The binding site on 50S ribosomal protein L29 posed a problem of mixed chemistry. Its helices were crowded with lysines and arginines, with acidic and hydrophobic side chains scattered among them, so a binder had to accommodate both signs of charge and some nonpolar surface within one footprint.

Target sequence: MSTIEKALEFEKTKFKSLSTSERVEISRKAKSLILELNEIYKVKKDDKIMDIMKRLTAIKRKVEKRLLGKHLLNNI

Starting antibody Fv: VH: QVQLVQSGAEVKKPGASVKVSCKAFGYTFTDYYMHWVRQAPGQGLEWVGWIDPDDGEANYAQKFQGRVTMTRDTSISTAYMELSRLRSDDTAVYYCARELIIFDALDIWGQGTMVTVSS VL: DIQMTQSPSSVSASVGDRVTIACRASESIDVALNWYQQRPGKAPQLLIYAANNLQSGVPSRFSGSGSGTDFTLTINSLQPEDFATYYCQQDFFKELTFGGGTKLEIK

Predicted structure:
């Protein structure tokens, strides 16, 4: 499976009702895919690849919110 | 052309709060997360947190949870970091820094704001 | 959290020398490793992102390598302006964490 195909398939994953360990796994996989896509982007400079990387970054940040101890959890 | 300009130095007493501003120039403010990083005198770099200026959502390093608040005003392309219940070990230069798109590498840094907390 | 360990903490070198600075992560971070230069009294500047990508405007005498846990910044043919402190930083997971810094001093 190509890196682009792996990334698109990863985006189809349903990210609801995630455990802490699932959030860690998804965050790390998203980052790894972003890094692989960047190697392709450096050569092709294809805006479609950049768009995929931006979407994966958004997924990573979303699942990490519950891992970083959001300001809402410590709001005084 | 692209730059971040921070507010001036602050001197505070323990227990007070400080609010540092960071105005962005030369790029679309809402397209990039803004990070805050501090550096105590003679020490290394310490990440404080980030804010998404598009929706105002922020994430803080666990060390600062409950004491730091990051906000922004998109109408003037300005990010803010407020640190409360100051202690002497909060004395540091506070930097704002813009990330690269899709990486949390910090490509544009403000000039830094010295915050001195003395009793 | 992922701890970043830099070595050495300081190094003395002469103009024209080749210098290497090491950074080790407490767990694999793939290639999610960035390098910064900080001259005295100045804000840090990004040199390298994603282990080996040279930031725009950075001289080609700077290079980065490594993956997993072990990373190296190399400076070929040191120039007077290169005497500064260098930081590594991971962006793989959760909080951004920096190495403790390596101060490069003129011999």
């Amino acid at each position: 499976m190509s890196t682009i195909e792996k990334a698109l398939e990863f985006e189809k994953t349903k990210f609801k009702s995630l455990s802490t360990s699932e959030r860690v796994e998804i965050s790390r996989k998203a980052k790894s895919l972003i890094l692989e896509l960047n190697e392709i982007y450096k050569v092709k400079k294809d805006d479609k690849i950049m768009d995929i990387m931006k979407r994966l970054t958004a997924i990573k940040r979303k699942v990490e919110k519950r891992l970083l101890g959001k300001h809402l959890l410590n709001n005084i | 052309q692209v730059q971040l300009v921070q507010s001036g130095a602050e001197v505070k007493k323990p227990g007070a709060s400080v609010k540092v501003s960071c105005k962005a120039f030369g790029y679309t403010f809402t397209d990039y997360y803004m990070h805050w990083v501090r550096q105590a005198p003679g020490q290394g770099l310490e990440w404080v947190g980030w804010i998404d200026p598009d929706d105002g959502e922020a994430n803080y390093a666990q060390k600062f949870q409950g004491r730091v608040t990051m906000t922004r005003d998109t109408s003037i392309s300005t990010a803010y970091m407020e640190l409360s219940r100051l202690r002497s070990d909060d004395t540091a230069v506070y930097y704002c820094a813009r990330e690269l798109i899709i990486f949390d590498a910090l490509d544009i840094w403000g000039q830094g704001t010295m915050v001195t907390v003395s009793s | 959290d992922i701890q970043m360990t830099q070595s050495p903490s300081s190094v003395s070198a002469s103009v024209g020398d080749r210098v290497t600075i090491a950074c080790r992560a407490s767990e694999s971070i793939d290639v999610a490793l960035n390098w910064y230069q900080q001259r005295p009294g100045k804000a840090p500047q990004l040199l390298i992102y994603a282990a080996n990508n040279l930031q725009s405007g950075v001289p080609s005498r700077f290079s980065g390598s490594g993956s997993g846990t072990d990373f190296t910044l190399t400076i070929n043919s040191l120039q007077p302006e290169d005497f500064a402190t260098y930081y590594c930083q991971q962006d793989f997971f959760k909080e951004l964490t920096f190495g403790g810094g390596t101060k490069l001093e003129i011999k």

Every structure and binding effect described here was predicted by computation, and none was measured. Binder residues carry H: for the heavy chain or L: for the light chain, and residues without a prefix belong to the target. Numbering is sequential along each chain and follows no antibody scheme. Each mutant was made from, and compared with, the best design up to that point, called the template.

## Mutant 1: H:Tyr33→Asp

H:Tyr33→Asp was predicted to weaken binding severely. In the starting design, this CDR-H1 tyrosine lay against Arg61. The mutant could not be placed on the target with confidence, so its contacts were unknown. An aromatic ring offers arginine a broad surface, and a short carboxylate was probably no substitute, despite its complementary charge.

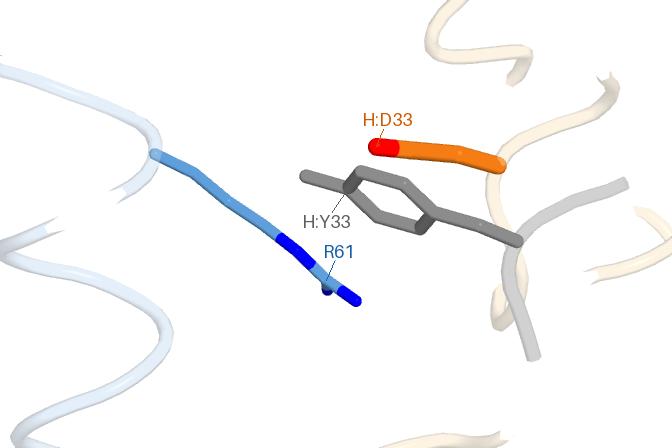
H:Tyr33→Asp, with the old side chain in gray, the new one in orange and the target's Arg61 in blue. Dashes in these pictures mark polar contacts in a single prediction; the description keeps to bonds found in a majority of the models.

## Mutant 2: L:Phe93→Arg

The L:Phe93→Arg mutant scored below the template. In CDR-L3, phenylalanine had touched Val24, Ser27 and Leu67, whereas arginine lay against Arg28, bringing like charges together. The binder shifted, and the salt bridges from L:Glu27 to Arg28 and from H:Glu57 to Lys65 were among the losses. Charge repulsion was a likely cause.

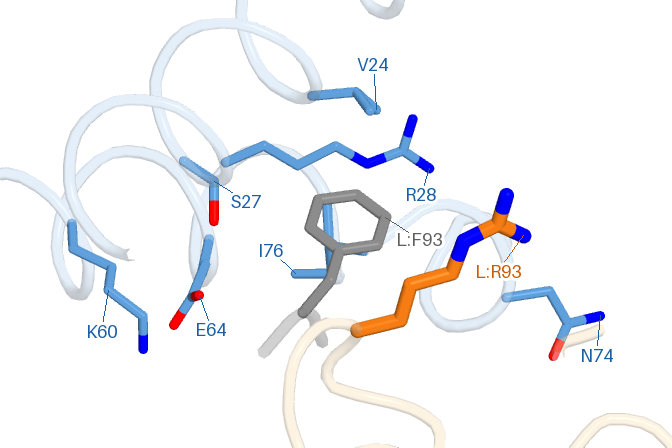
L:Phe93→Arg with target residues including Val24, Ser27 and Arg28.

## Mutant 3: L:Phe92→Val

Predicted binding was reduced by L:Phe92→Val. This CDR-L3 phenylalanine had rested against Arg28 and Lys31 and made a backbone hydrogen bond to Lys60. Valine kept only the Arg28 contact. Basic side chains have long nonpolar stems, which the large ring presumably covered better than valine could.

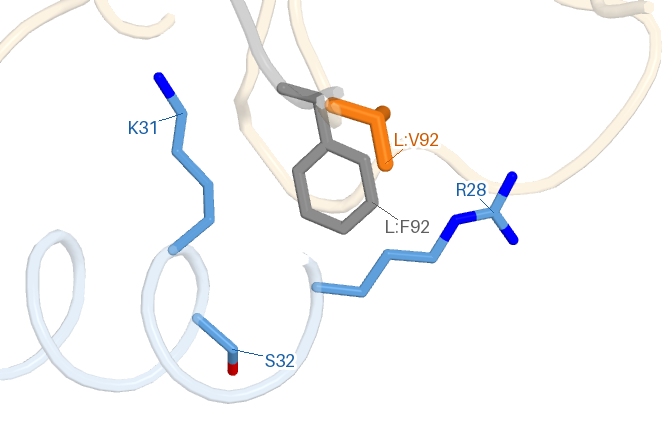
L:Phe92→Val with the target's Arg28, Lys31 and Ser32.

## Mutant 4: H:Ile101→Val

H:Ile101→Val left predicted binding essentially unchanged, and the template kept isoleucine. Both side chains met Lys54 from this CDR-H3 position, suggesting that the extra carbon of isoleucine contributed little.

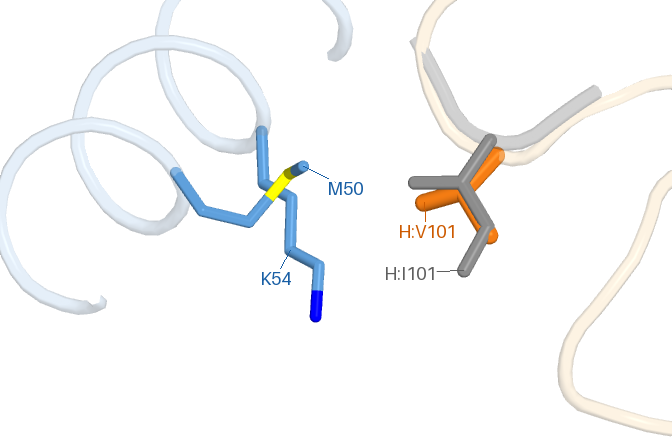
H:Ile101→Val beside the target's Met50 and Lys54.

## Mutant 5: L:Val31→Leu

L:Val31→Leu was predicted to strengthen binding, and this mutant became the template. The CDR-L1 valine had touched Leu35; the longer leucine kept that contact and also reached Glu39. Elsewhere, H:Asp104 exchanged its salt bridge with Arg61 for bridges with Lys31 and Lys60, and H:Glu57 lost its bridge to Lys65. Fuller coverage of the helix around Leu35 plausibly explained the gain, although the rearranged charges may have contributed.

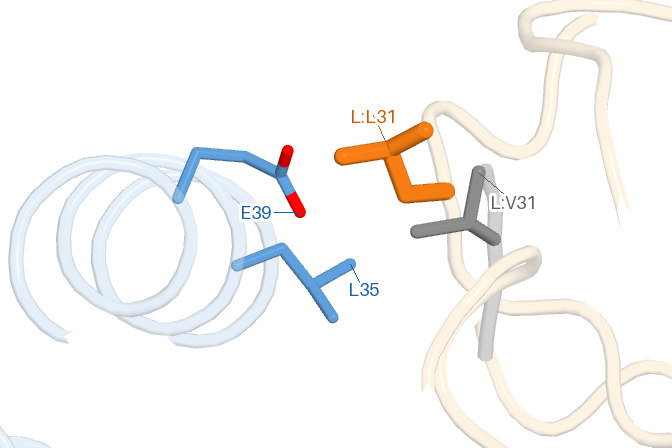
L:Val31→Leu with the target's Leu35 and Glu39.

## Mutant 6: H:Asp104→Leu

The mutation H:Asp104→Leu was predicted to be harmful. In the template, this CDR-H3 aspartate formed salt bridges with Lys31 and Lys60, but leucine found no stable partner on the target. The backbone hydrogen bond from H:Leu100 to Arg61 also disappeared. New packing elsewhere apparently could not make up for removing a negative charge from beside these lysines.

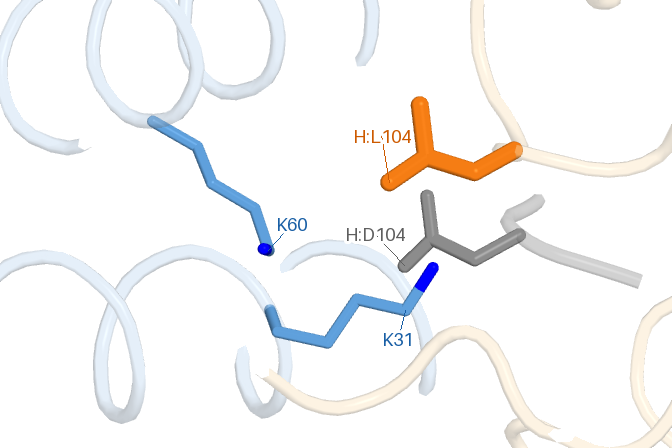
H:Asp104→Leu with the target's Lys31 and Lys60.

## Mutant 7: H:Ile102→Gln

With H:Ile102→Gln, the design scored about level with the template, which was retained. The CDR-H3 isoleucine had contacted Met50 and Lys54. Glutamine preserved these contacts, reached Met53 and formed a hydrogen bond to Thr57, while H:Leu100 and H:Ile101 lost their backbone hydrogen bonds to Arg61. The gains and losses may have cancelled, and the position did not appear to require a purely hydrophobic side chain.

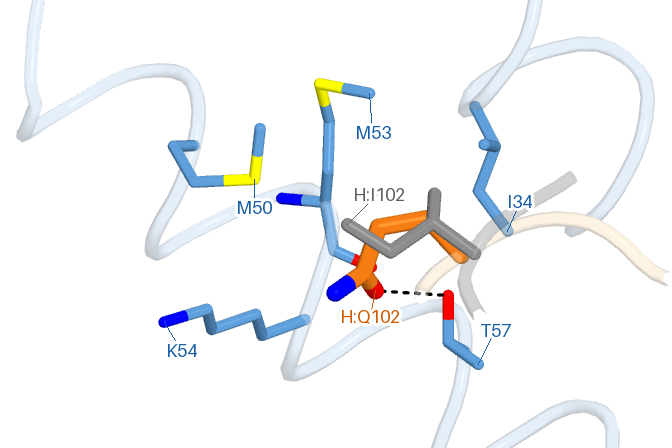
H:Ile102→Gln among the target's Ile34, Met50, Met53, Lys54 and Thr57.

## Mutant 8: L:Asp91→Asn

L:Asp91→Asn was predicted to be harmless, but offered no advantage and was not kept. Replacing the CDR-L3 carboxylate with an amide reduced a salt bridge with Lys31 to a glancing contact. Meanwhile, H:Phe103 gained a backbone hydrogen bond to the same lysine. That bond, together with the nearby H:Asp104, may have made this charge dispensable.

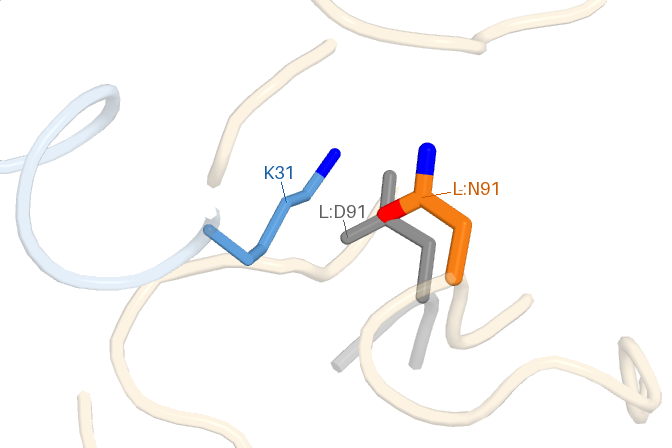
L:Asp91→Asn beside the target's Lys31.

## Mutant 9: L:Asn53→Thr

Predicted binding was about the same after L:Asn53→Thr, so asparagine stayed. The CDR-L2 asparagine had formed a hydrogen bond to Asn38, and threonine maintained it while also touching Lys42. A hydroxyl seemed able to stand in for the amide, with no evident benefit from the added contact.

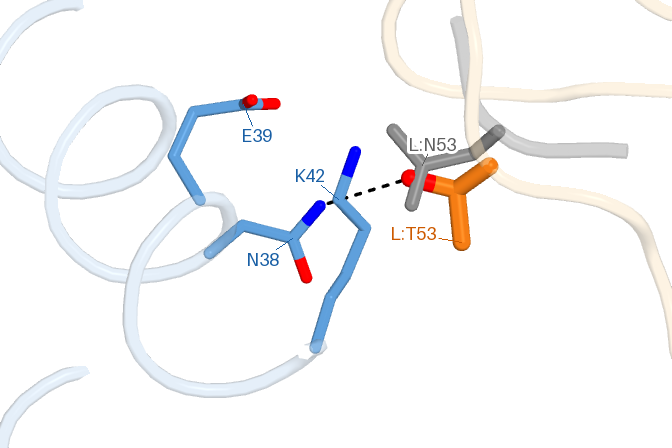
L:Asn53→Thr with the target's Asn38, Glu39 and Lys42.

## Mutant 10: H:Leu100→Ile

H:Leu100→Ile was predicted to be neutral and was not carried forward. Leucine at this CDR-H3 position had made a backbone hydrogen bond to Arg61, whereas isoleucine only grazed that residue. No other contacts changed, which suggested that the bond was worth little.

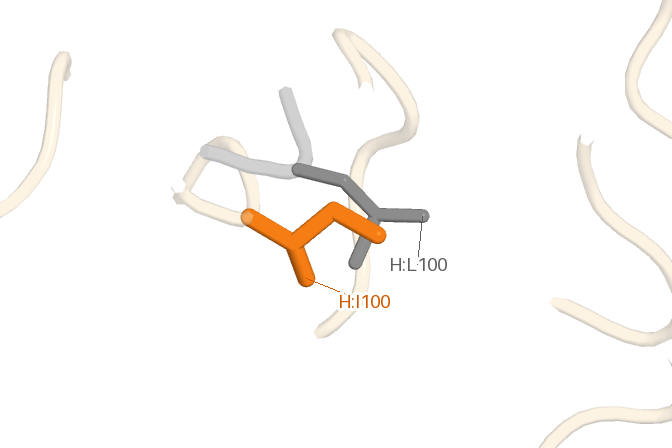
H:Leu100→Ile, with no target residue near enough to be drawn.

## Mutant 11: L:Asn53→Leu

L:Asn53→Leu was predicted to weaken binding. Leucine leaned against Lys42, but its side chain could not supply the hydrogen bond that asparagine had made to Asn38. Among other changes, L:Asp30 lost its hydrogen bond to Ser32. Threonine had also touched Lys42 without penalty while keeping the Asn38 bond, so the missing polar group was the likelier explanation.

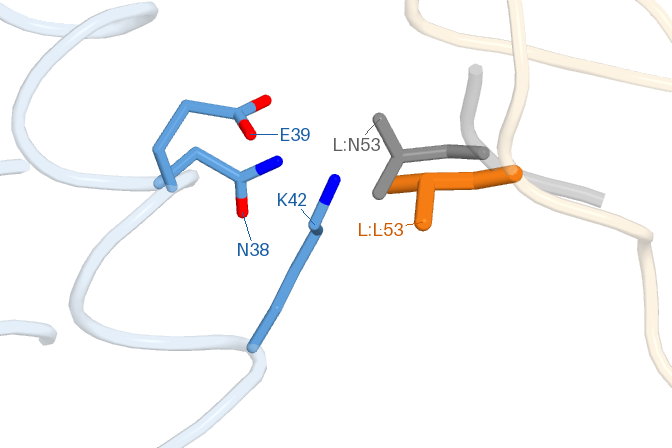
L:Asn53→Leu beside the target's Asn38, Glu39 and Lys42.

## Mutant 12: L:Asn53→Ser

The L:Asn53→Ser mutant scored on a par with the template and did not replace it. Despite its small size, serine preserved the hydrogen bond to Asn38. Asparagine, threonine and serine all made this bond and fared alike, supporting the inference that hydrogen bonding mattered more here than bulk.

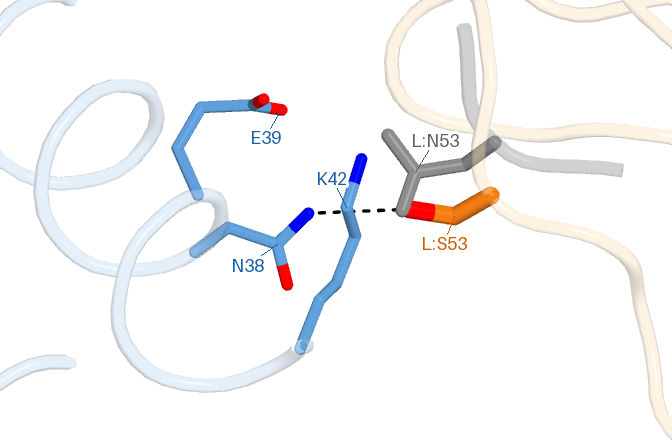
L:Asn53→Ser shown with Asn38, Glu39 and Lys42 of the target.

## Mutant 13: L:Asn52→Glu

L:Asn52→Glu reduced predicted binding. The CDR-L2 asparagine had formed a hydrogen bond to Lys42. Glutamate turned this into a salt bridge, but also brought its negative charge close to Glu39, and several heavy-chain contacts rearranged. Repulsion from the acidic neighbour may have outweighed the attraction to the lysine.

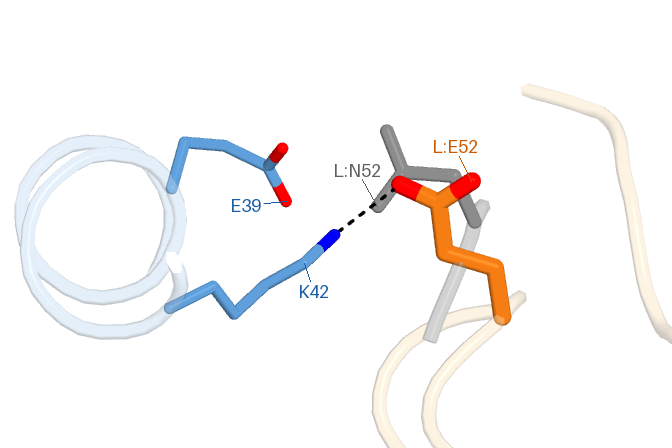
L:Asn52→Glu with the target's Glu39 and Lys42.

## Mutant 14: H:Asp55→Thr

H:Asp55→Thr made no appreciable difference to predicted binding, and the template stood. The CDR-H2 aspartate had formed a salt bridge with Lys65, while threonine had no lasting target contact. The binder shifted and H:Asp52 also lost its bridge to Lys65, but H:Glu57 gained one. The acidic residues of this loop seemed able to cover for one another.

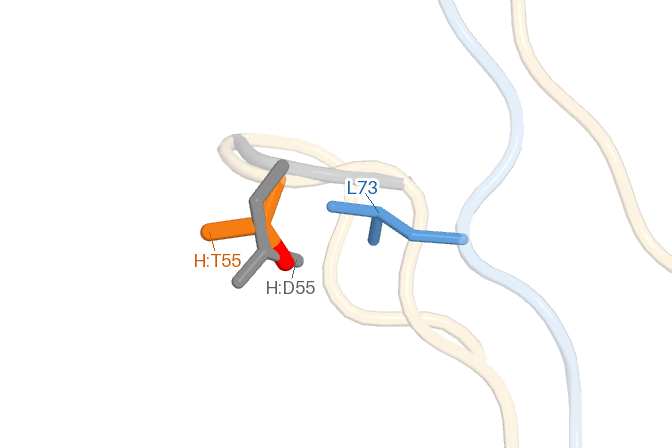
H:Asp55→Thr with the target's Leu73, the old binder superimposed on the new pose.

## Mutant 15: H:Asp55→Tyr

H:Asp55→Tyr was predicted to be neither helpful nor harmful, and aspartate was retained. Tyrosine gave up the salt bridge to Lys65 and made no consistent contact in return. As with threonine, H:Glu57 paired with that lysine, which may explain why such different side chains were tolerated.

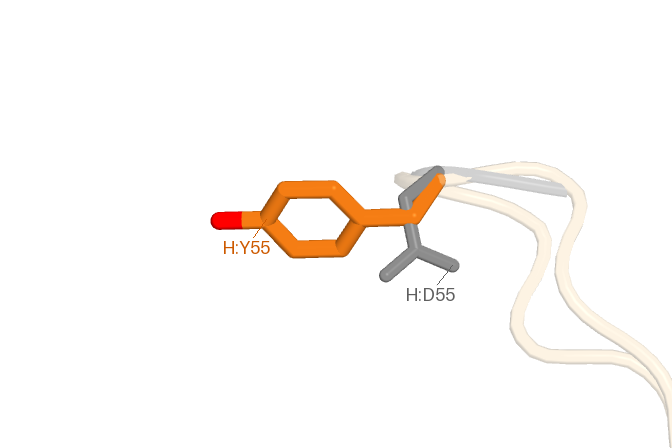
H:Asp55→Tyr, with the old binder overlaid on the new pose and no target residue close enough to show.

## Mutant 16: L:Glu95→Pro

The L:Glu95→Pro mutant scored above the template and replaced it. Neither residue at this CDR-L3 position held a persistent contact with the target, so direct contacts did not explain the result. The adjacent L:Lys94 gained a salt bridge to Glu64, though it also approached the like charge of Lys60, and CDR-H3 lost backbone hydrogen bonds to Arg61. Proline may have restrained the loop in a useful shape, or removing the glutamate may have freed L:Lys94 to engage the target.

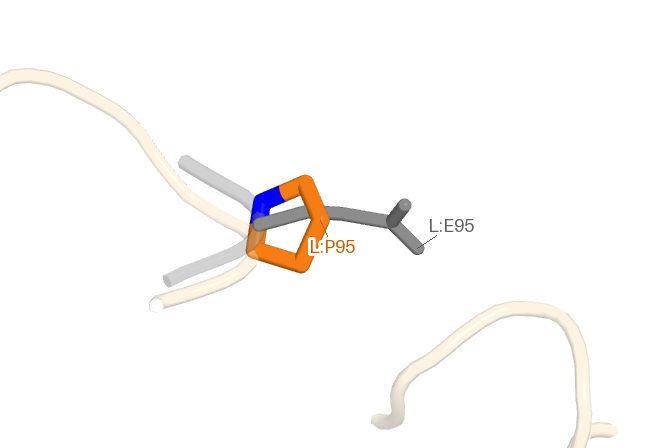
L:Glu95→Pro, with no target residue within drawing distance.

## Mutant 17: L:Phe93→Ser

Predicted binding was improved by L:Phe93→Ser, which joined L:Leu31 and L:Pro95 in the template. Phenylalanine had contacted Val24, Ser27, Arg28 and Leu67. Serine touched only Arg28, but formed a hydrogen bond with it. Elsewhere, H:Phe103 and L:Ala50 gained contact with Leu35, and L:Ala32 with Lys31, while H:Ile102 lost Met53. A small, neutral polar group may have suited Arg28 and let the other loops settle closer. Arginine, tried on an earlier template, had instead confronted Arg28 with bulk and positive charge.

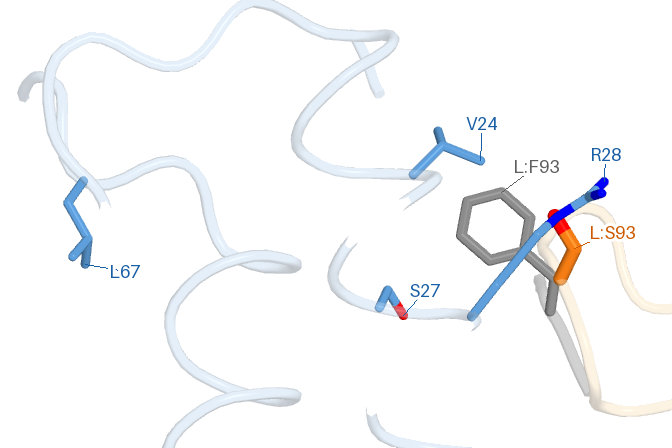
L:Phe93→Ser with the target's Val24, Ser27, Arg28 and Leu67.

## Mutant 18: H:Glu57→Val

After H:Glu57→Val, predicted binding was effectively unchanged, and the mutation was not adopted. The CDR-H2 glutamate had rested against Lys65, whereas valine made no sustained contact. H:Asp52 and H:Asp55 already paired with that lysine in the template, probably leaving the glutamate little to add.

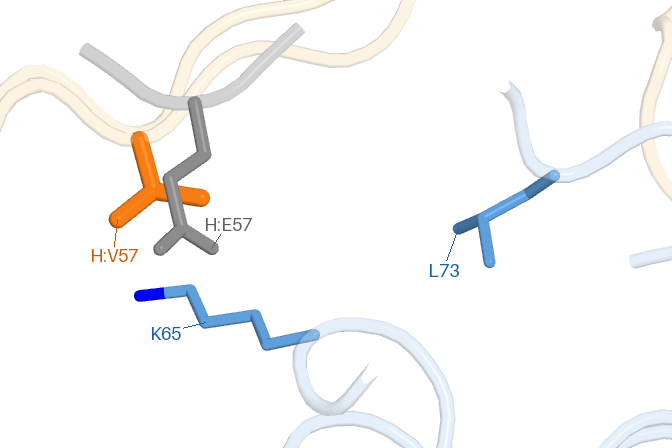
H:Glu57→Val with the target's Lys65 and Leu73.

## The best design and what the target favored

The best design carried L:Val31→Leu/L:Phe93→Ser/L:Glu95→Pro. It scored far above the starting design, and its interface was predicted with confidence.

Final sequence: VH: QVQLVQSGAEVKKPGASVKVSCKAFGYTFTDYYMHWVRQAPGQGLEWVGWIDPDDGEANYAQKFQGRVTMTRDTSISTAYMELSRLRSDDTAVYYCARELIIFDALDIWGQGTMVTVSS VL: DIQMTQSPSSVSASVGDRVTIACRASESIDLALNWYQQRPGKAPQLLIYAANNLQSGVPSRFSGSGSGTDFTLTINSLQPEDFATYYCQQDFSKPLTFGGGTKLEIK

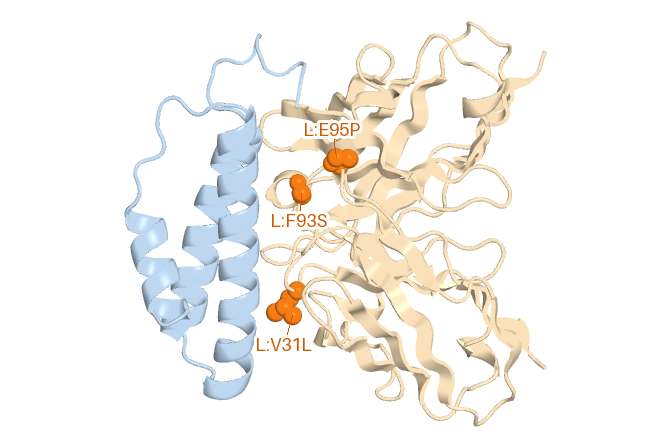
The whole final complex, with the target in pale blue, the binder in pale orange and the side chains that differ from the start as orange spheres.

The predictions favored meeting the target's basic residues with both aromatic surface and well-placed negative charge. The clearest cases were H:Tyr33 against Arg61, L:Phe92 against Arg28 and Lys31, and H:Asp104 paired with Lys31 and Lys60. The final interface also included H:Phe103 against Leu35, Asn38 and Met53, and salt bridges from H:Glu99 to Arg61 and from L:Glu27 to Arg28, but these positions were never varied.

In the light chain, the predictions also favored a longer aliphatic side chain at L:31 to cover Leu35, a small neutral hydrogen-bonding residue at L:93 for Arg28, and proline at L:95. Asparagine, threonine or serine suited L:53, opposite Asn38. Positions H:55, H:57, H:100, H:101, H:102 and L:91 tolerated the individual mutations tried, though some of these were conservative.

The changes to avoid were trading the rings at H:33 or L:92 for short side chains, putting hydrophobic residues in place of the polar partners at H:104 or L:53, and adding like charge beside Arg28 or Glu39. On this densely charged surface, the predictions favored side chains that suited both their immediate partner and its neighbours.